Biochemist: Which surface of the target does this antibody Fv cover? The target is a YCII-related domain-containing protein from an unclassified Novosphingobium.

Target sequence: MGKYVMVVQSAAVPGKEAEYRDWYDAVHFHEICAIPGITGGRRLEPTGVAMGGDGPQSLVLYEIEADDPGAVMAEMAARSADGRITRSEFMDRSQSKLWIYADREMEG

Starting heavy and light chains: VH: QVKLVQSGAEVKKPGASVKVSCKASGYTFTEYSVAWVRQAPGQGLEWIGEINPKDGKTNYAQKFQGRATMTADTSTSTVYMELSSLRSEDTAVYYCARSDPKLLAEDVWGQGTTVTVSS VL: DIQMTQSPSSLSASVGDRVTITCQASQDVDFGLNWYQQKPGKAPKLLIYYMFIRHSGVPSRFSGSGSGTDYTFTISSLQPEDIATYYCQQKDRSSGTFGGGTKVEIK

The predicted pose of the binder on its target:
């Protein structure tokens, strides 16, 4: 059983920021957190404090406890295909990015 | 060991039909779909469609709608694909492949069946 | 049906080279993007599913990435056994459109 973080960047279709936020908060976040192996998450927004350029409009960190993080991703994709994870017309999919990182054990 | 074994090569005349079989073993037949994919000589892969053996539900690529018919026999763990009104451009190797619903991918493939349509 | 435009149609590279193949979909494919390897006279073999997840037993030199309509397959260090034609595929529960393929040869 390993520990991972799924890092998700996303943005609303221009002009639909409020609708996107409300949908994400009320629907999408909970659909993702229902996936076996995802133990929670944090929805994050930029503060304006940055070096090297602006960060994404929306950032979510999901905590994962699983034997295989690929299986978590496969379940997410399966639920998207069958409608248990809904799509939103308010999401600008061209700005969606996702990574899974493992905890690095540091010494000392 | 998951395996798909297909029927032998076929030679047909234009206007005829061909029926290719695909026998599955090594897994629970009704838990996976079976896709059919063809490849004309020197050409790429072309997805024809798929069948869910549990309920017999089929989906066909638009190009093959009305000409392709897929069936499944759960008692023999065998899927069939019939292509009607054959033309010379239907000459190809026809593959069956297991579609894993968790992967949304064809993870196991048959050996292929050569179908030749010539006058 | 979604159209998949794969490029290049062929390439030659030396052993150890980084090889990159691209696919462009006519519309967003969500997660349903796979990569297959086909050697002459053989059935295709699944390498990558869900854009970037390696199938069991696939060497780590094979990787995939992309989003929206643009997808990339990479062989980080080409090996002699990687001579094959590679195909992308858009897949969902009702469709499975393949790209035109990329033939990879060793110089």
């Amino acid at each position: 059983m390993g520990k991972y973080v799924m890092v998700v960047q996303s943005a609303a279709v221009p002009g639909k920021e409020a609708e996107y936020r409300d949908w994400y908060d009320a629907v999408h976040f909970h659909e993702i957190c229902a996936i076996p192996g995802i133990t929670g998450g944090r929805r994050l927004e930029p503060t304006g404090v940055a070096m090297g350029g602006d960060g994404p409009q929306s950032l979510v960190l999901y905590e994962i406890e699983a034997d295989d993080p690929g299986a978590v991703m496969a379940e997410m994709a399966a639920r998207s295909a069958d409608g248990r994870i809904t799509r939103s017309e308010f999401m600008d999919r061209s700005q969606s990015k996702l990574w899974i990182y493992a905890d690095r054990e540091m010494e000392g | 060991q998951v395996k798909l074994v297909q029927s032998g090569a076929e030679v047909k005349k234009p206007g005829a039909s061909v029926k290719v079989s695909c026998k599955a073993s090594g897994y629970t037949f009704t838990e996976y779909s079976v896709a059919w994919v063809r490849q004309a000589p020197g050409q790429g892969l072309e997805w024809i469609g798929e069948i869910n053996p549990k309920d017999g539900k089929t989906n066909y690529a638009q190009k093959f709608q009305g000409r392709a018919t897929m069936t499944a026999d759960t008692s023999t763990s065998t899927v069939y694909m019939e292509l009607s009104s054959l033309r010379s451009e239907d000459t190809a190797v026809y593959y069956c492949a297991r579609s894993d619903p968790k992967l949304l991918a064809e993870d196991v493939w048959g050996q292929g069946t050569t179908v030749t349509v010539s006058s | 049906d979604i159209q998949m435009t794969q490029s290049p149609s062929s390439l030659s590279a030396s052993v150890g080279d980084r090889v990159t193949i691209t696919c462009q979909a006519s519309q967003d494919v969500d997660f349903g993007l796979n990569w297959y390897q086909q050697k002459p006279g053989k059935a295709p073999k699944l390498l990558i599913y869900y854009m970037f997840i390696r199938h069991s037993g696939v060497p780590s030199r094979f990787s995939g990435s992309g989003s929206g309509t643009d997808y990339t397959f990479t062989i980080s260090s080409l090996q002699p056994e990687d001579i094959a034609t590679y195909y992308c595929q858009q897949k969902d529960r009702s469709s499975g459109t393949f790209g035109g393929g990329t033939k990879v040869e060793i110089k």

Structural biologist: Mainly a helical face running from target Met73 to Ser80, plus target Arg93, all met by light-chain loops. Numbering is sequential along each chain. The structures and outcomes here are computed by a model, so they are plausible but unverified.

Biochemist: What does light-chain Asp30→Trp + Tyr50→Val do?

Structural biologist: It gives a predicted gain and becomes the template. Asp30, in CDR-L1, hydrogen-bonds to target Ser80; Trp instead lies against target Arg87 and Arg93, and aromatic rings pair well with arginine. In CDR-L2, Val50 keeps tyrosine's contact with target Ala77 but leaves Ala74, which light-chain Ile53 now reaches. Heavy-chain Leu104 also settles onto target Ala77 and Ala81. Either mutation could be responsible.

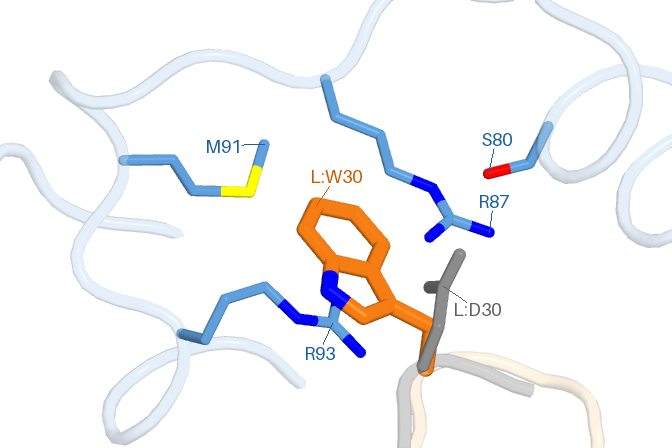
Light-chain Asp30→Trp near target Ser80, Arg87 and Arg93, with the old side chain gray, the new one orange and target residues blue. Each close-up shows one of several predicted models, with close polar atoms joined by dashes; some don't hold up in repeat predictions, and the text doesn't count them.

Biochemist: And light-chain Phe31→Trp + Phe52→Met?

Structural biologist: Predicted binding is stronger, and both are carried forward. Trp31 covers target Met73, Met76 and Ala77 as Phe does, though no longer Ser80. Met52 takes over the contact with target Met73. A broader ring and a flexible neighbor may fit these methionines better, but their contributions are not separated.

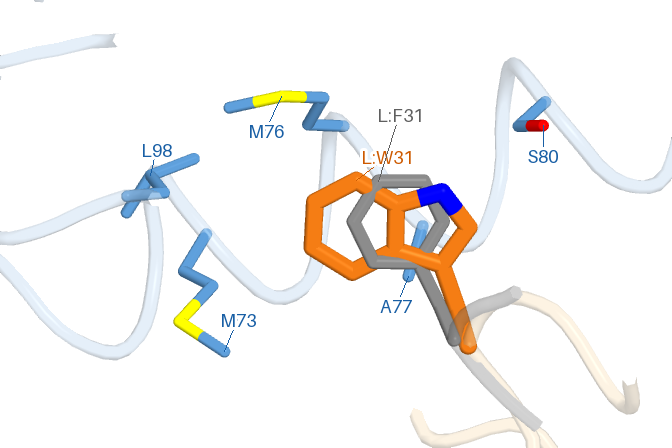
Light-chain Phe31→Trp beside target Met73, Met76, Ala77 and Ser80.

Biochemist: What about light-chain Ile53→Leu?

Structural biologist: The calculation favors it, so it joins the template. Both side chains rest on target Gly70 and Ala74, while light-chain Arg93 gains a hydrogen bond to the backbone of target Ala81. Leucine branches farther from the backbone, which may let the Fv sit better on the helix.

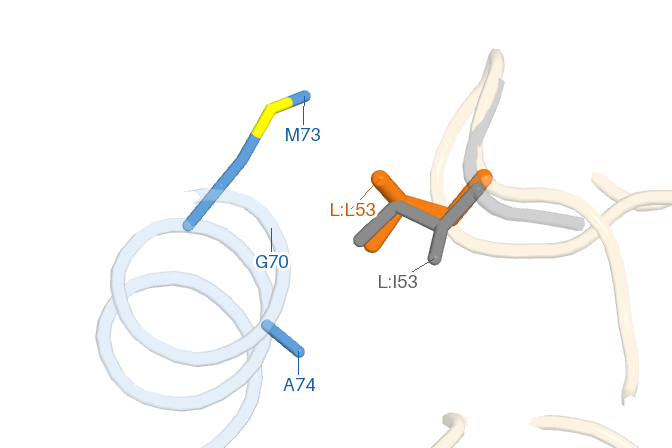
Light-chain Ile53→Leu with target Gly70, Met73 and Ala74.

Biochemist: How does light-chain Trp30→Asp + Trp31→Phe fare?

Structural biologist: The modelled interaction gets weaker. Asp30 bonds to target Ser80 and forms salt bridges with target Arg87 and Arg93, and Phe31 adds Ser80 to the patch Trp31 covers. However, light-chain Asp92 loses its salt bridge to target Arg87. The new charge pairs apparently do not repay what is given up.

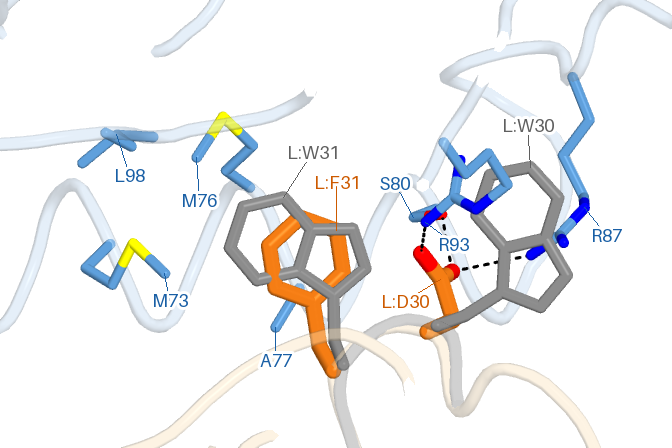
Light-chain Trp30→Asp + Trp31→Phe among target Met76, Ser80, Arg87 and Arg93.

Biochemist: Suppose the design has light-chain Tyr49→Arg + Leu53→Tyr?

Structural biologist: That brings a large predicted loss. In the template, framework Tyr49 only grazes target Ala74, and Leu53 sits on target Gly70 and Ala74. The model cannot place the variant reliably, so I can only suspect that a charge or a bulky ring suits this small nonpolar patch poorly.

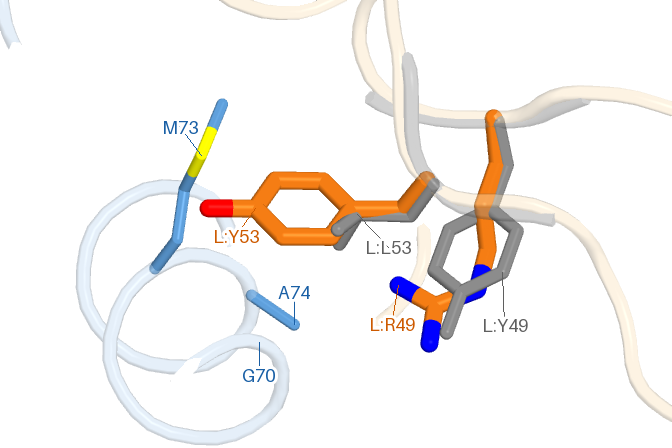
Light-chain Tyr49→Arg + Leu53→Tyr, laid onto the template's pose, near target Gly70, Met73 and Ala74.

Biochemist: What comes of light-chain Trp30→Tyr + Trp31→Thr?

Structural biologist: Predicted binding is much weaker, with no dependable binding geometry. Tyr offers the target's arginines a smaller ring than Trp, and Thr is probably too short to cover target Met73 and Met76.

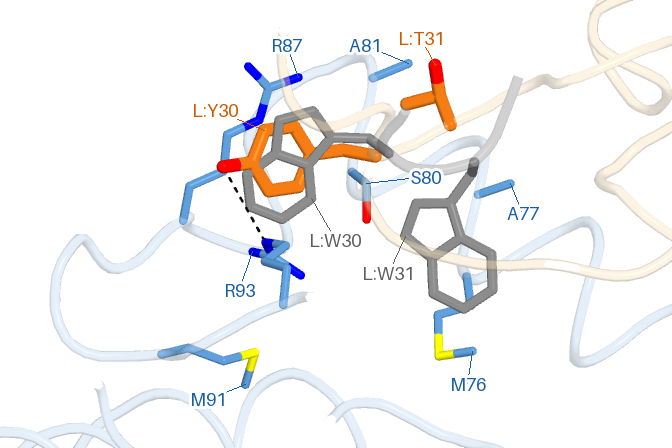
Light-chain Trp30→Tyr + Trp31→Thr near target Met76, Ala77, Arg87 and Arg93.

Biochemist: And light-chain Trp30→Asp + Tyr49→Val?

Structural biologist: It is strongly disfavored by the calculation, and the new contacts are uncertain. The ring against target Arg87 and Arg93 is gone. Tyr49 hardly meets the target, but it might support the neighboring loops in a way valine cannot.

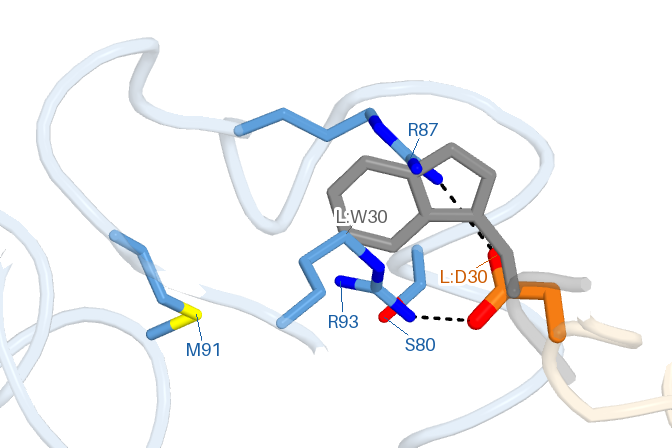
Light-chain Trp30→Asp with target Ser80, Arg87 and Arg93.

Biochemist: What happens with light-chain Val29→Leu?

Structural biologist: There is a predicted loss. Either residue merely brushes target Arg93, yet light-chain Arg93 loses its hydrogen bond to the backbone of target Ala81. The effect looks indirect, perhaps because a larger side chain nudges CDR-L1 and the adjacent CDR-L3.

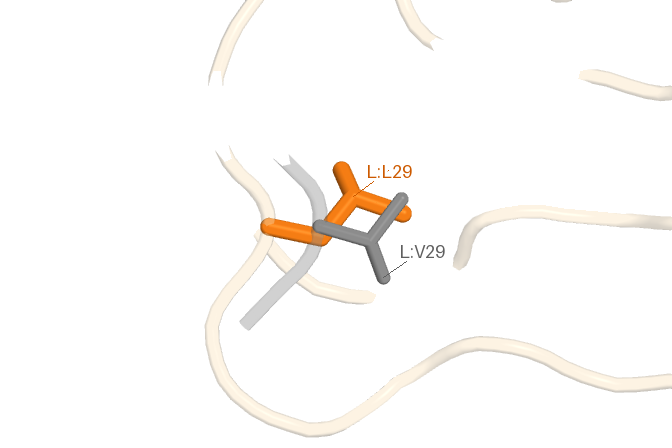
Light-chain Val29→Leu, with no target residue close enough to be drawn.

Biochemist: How about light-chain Asp28→Gly + Asp92→Ser?

Structural biologist: The modelled interaction gets far weaker. Asp28 lies against target Arg93, and Asp92 forms the salt bridge with target Arg87. The variant's placement is unresolved, but removing negative charge beside these arginines is a plausible cause, and glycine may also loosen the loop.

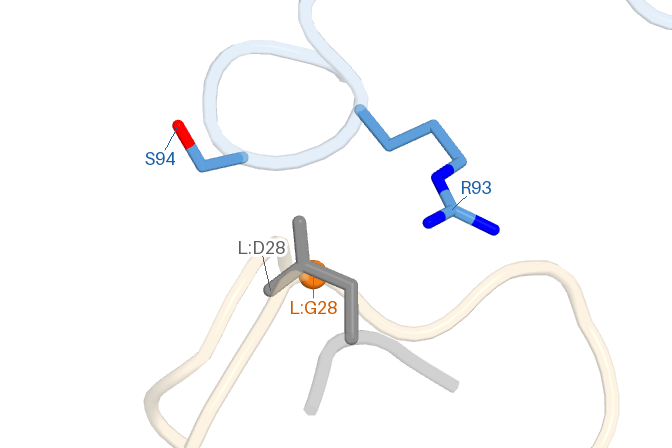
Light-chain Asp28→Gly near target Arg93 and Ser94.

Biochemist: What of heavy-chain Leu104→Val + light-chain Trp31→Val?

Structural biologist: The calculation heavily disfavors the pair. Val104, in CDR-H3, keeps leucine's contacts with target Ala77 and Ala81 and adds Ala78. Val31 touches target Ala77, Ser80 and Ala81 but leaves Met73 and Met76. Uncovering those methionines is the likelier cost, though neither mutation appears alone.

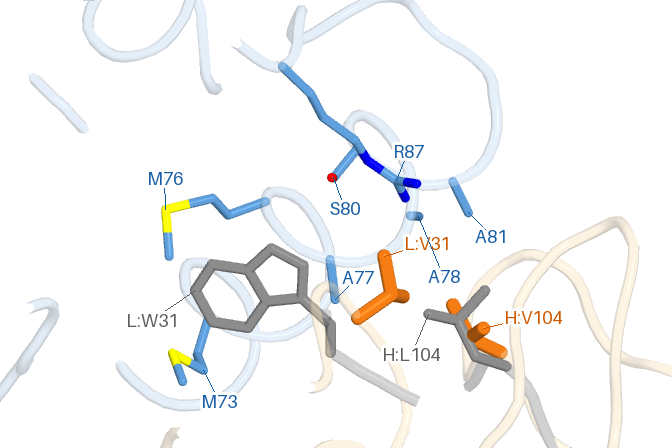
Heavy-chain Leu104→Val + light-chain Trp31→Val along target Met73, Met76, Ala77 and Ala81.

Biochemist: And heavy-chain Lys102→Tyr + light-chain Tyr49→Phe?

Structural biologist: Predicted binding falls sharply. Both original residues are peripheral, with Lys102 skimming target Ala74 and Ala78 and Tyr49 skimming Ala74. Such faint contacts do not explain the result, and the variant yields no trustworthy complex to inspect.

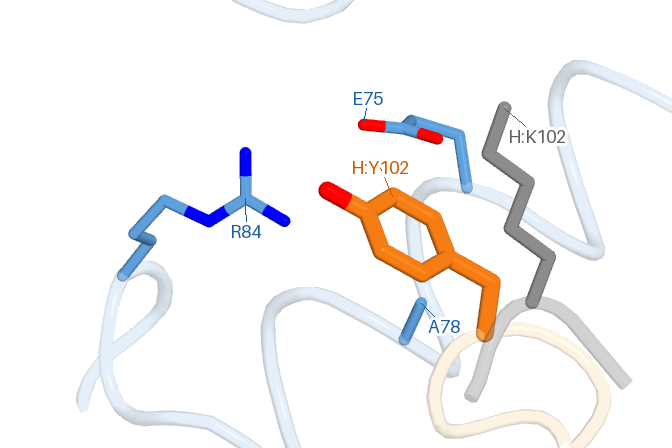
Heavy-chain Lys102→Tyr, laid onto the template's pose, near target Glu75, Ala78 and Arg84.

Biochemist: Where does light-chain Trp30→Gln + Leu53→Thr lead?

Structural biologist: To a large predicted loss, with the Fv's position in doubt. Gln has no aromatic face for target Arg87 and Arg93, and Thr is shorter and more polar than the leucine on target Gly70 and Ala74. Either could matter.

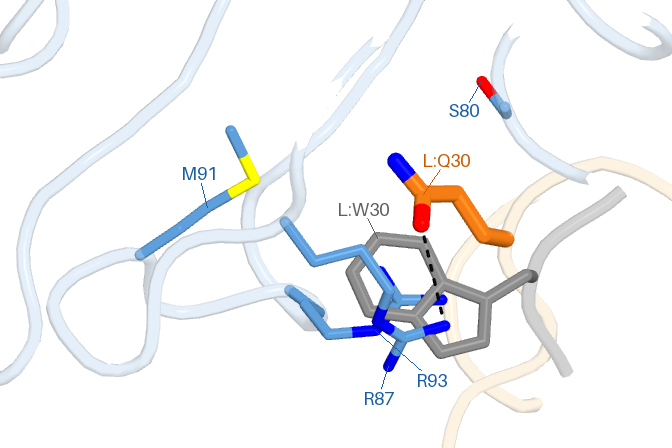
Light-chain Trp30→Gln beside target Ser80, Arg87 and Arg93.

Biochemist: What does light-chain Trp30→Asp do by itself?

Structural biologist: The modelled interaction becomes much weaker. Asp30 forms salt bridges with target Arg87 and Arg93, and light-chain Trp31 gains a hydrogen bond to target Ser80. But the ring's packing disappears, as does the bridge from light-chain Asp92 to target Arg87. This isolates Trp30's advantage over Asp. The loss is milder when Phe31 accompanies Asp30, suggesting that these neighbors influence each other.

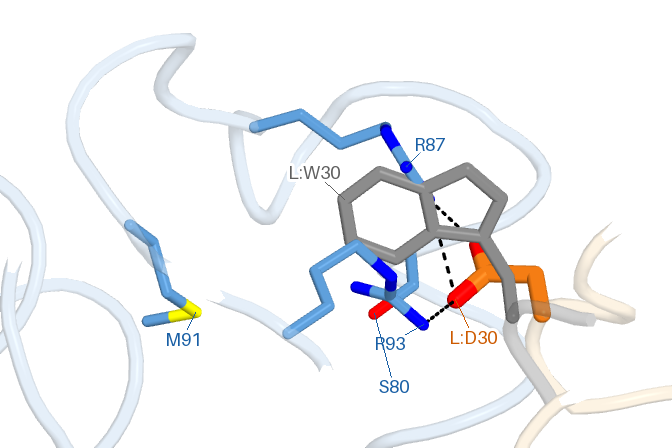
Light-chain Trp30→Asp facing target Ser80, Arg87 and Arg93.

Biochemist: And heavy-chain Leu104→Tyr + light-chain Leu53→Gln?

Structural biologist: Predicted binding is far weaker. Leu104 rests on target Ala77 and Ala81, and Leu53 on target Gly70 and Ala74. No reliable arrangement emerges, but these shallow nonpolar spots may accommodate a large ring or an amide poorly.

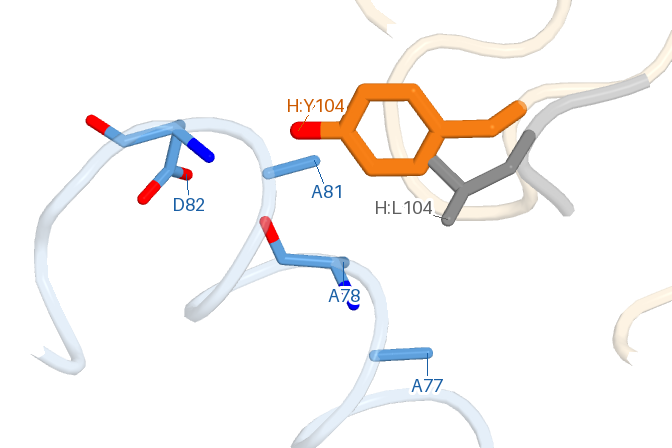
Heavy-chain Leu104→Tyr, laid onto the template's pose, near target Ala77, Ala78 and Ala81.

Biochemist: How does light-chain Val50→Tyr + Asp92→Trp turn out?

Structural biologist: It is strongly disfavored by the calculation, and the model is unsure how it docks. Tyr adds bulk where Val50 meets target Met73 and Ala77, while Trp cannot replace Asp92's salt bridge to target Arg87. Tyr50 is present in the starting complex, so it can fit in at least that setting.

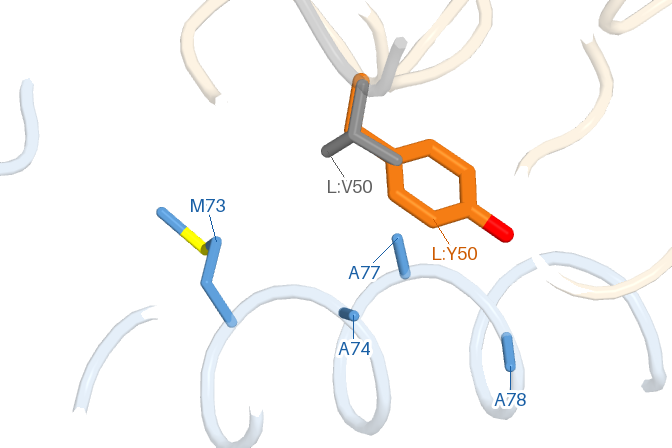
Light-chain Val50→Tyr beside target Met73, Ala74 and Ala77.

Biochemist: What about light-chain Leu53→Phe?

Structural biologist: That is a large predicted loss. Phe keeps target Gly70 but trades Ala74 for Met73, and light-chain Arg93 now touches target Asp82. The rigid ring may shift the Fv along the helix, so being hydrophobic seems insufficient here.

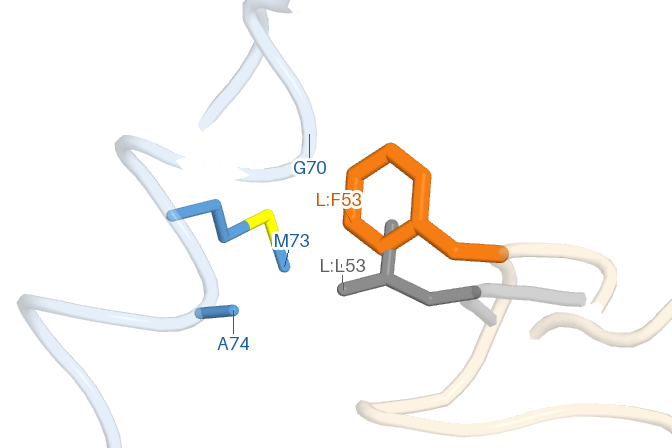
Light-chain Leu53→Phe with target Gly70, Met73 and Ala74.

Biochemist: Which design is best overall?

Structural biologist: The one carrying light-chain Asp30→Trp + Phe31→Trp + Tyr50→Val + Phe52→Met + Ile53→Leu. Its predicted binding is much stronger than the starting design's, and its interface is modelled with confidence.

Final sequences: VH: QVKLVQSGAEVKKPGASVKVSCKASGYTFTEYSVAWVRQAPGQGLEWIGEINPKDGKTNYAQKFQGRATMTADTSTSTVYMELSSLRSEDTAVYYCARSDPKLLAEDVWGQGTTVTVSS VL: DIQMTQSPSSLSASVGDRVTITCQASQDVWWGLNWYQQKPGKAPKLLIYVMMLRHSGVPSRFSGSGSGTDYTFTISSLQPEDIATYYCQQKDRSSGTFGGGTKVEIK

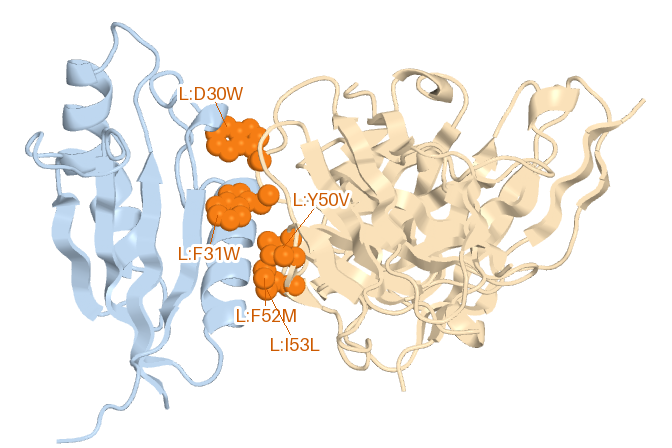
The final complex, with the target pale blue, the binder pale orange and side chains that differ from the start as orange spheres.

Biochemist: So what does this target want from a binder?

Structural biologist: The predictions favor nonpolar cover along the helix. That means light-chain Leu53 on target Gly70 and Ala74, light-chain Val50 and Met52 around target Met73, a large aromatic at light-chain 31 across target Met73, Met76 and Ala77, and heavy-chain Leu104 on target Ala77 and Ala81.

At target Arg87 and Arg93, they favor light-chain Trp30, flanked by light-chain Asp28 and Asp92. The best design also retains the hydrogen bond from light-chain Arg93 to the backbone of target Ala81.

The clearest things to avoid, each disfavored alone, are Asp at light-chain 30 despite its salt bridges, Phe at light-chain 53 and Leu at light-chain 29. With evidence only from paired mutations, the predictions also argue against small residues at light-chain 31, polar ones at light-chain 53, removing those aspartates, or changing light-chain Tyr49.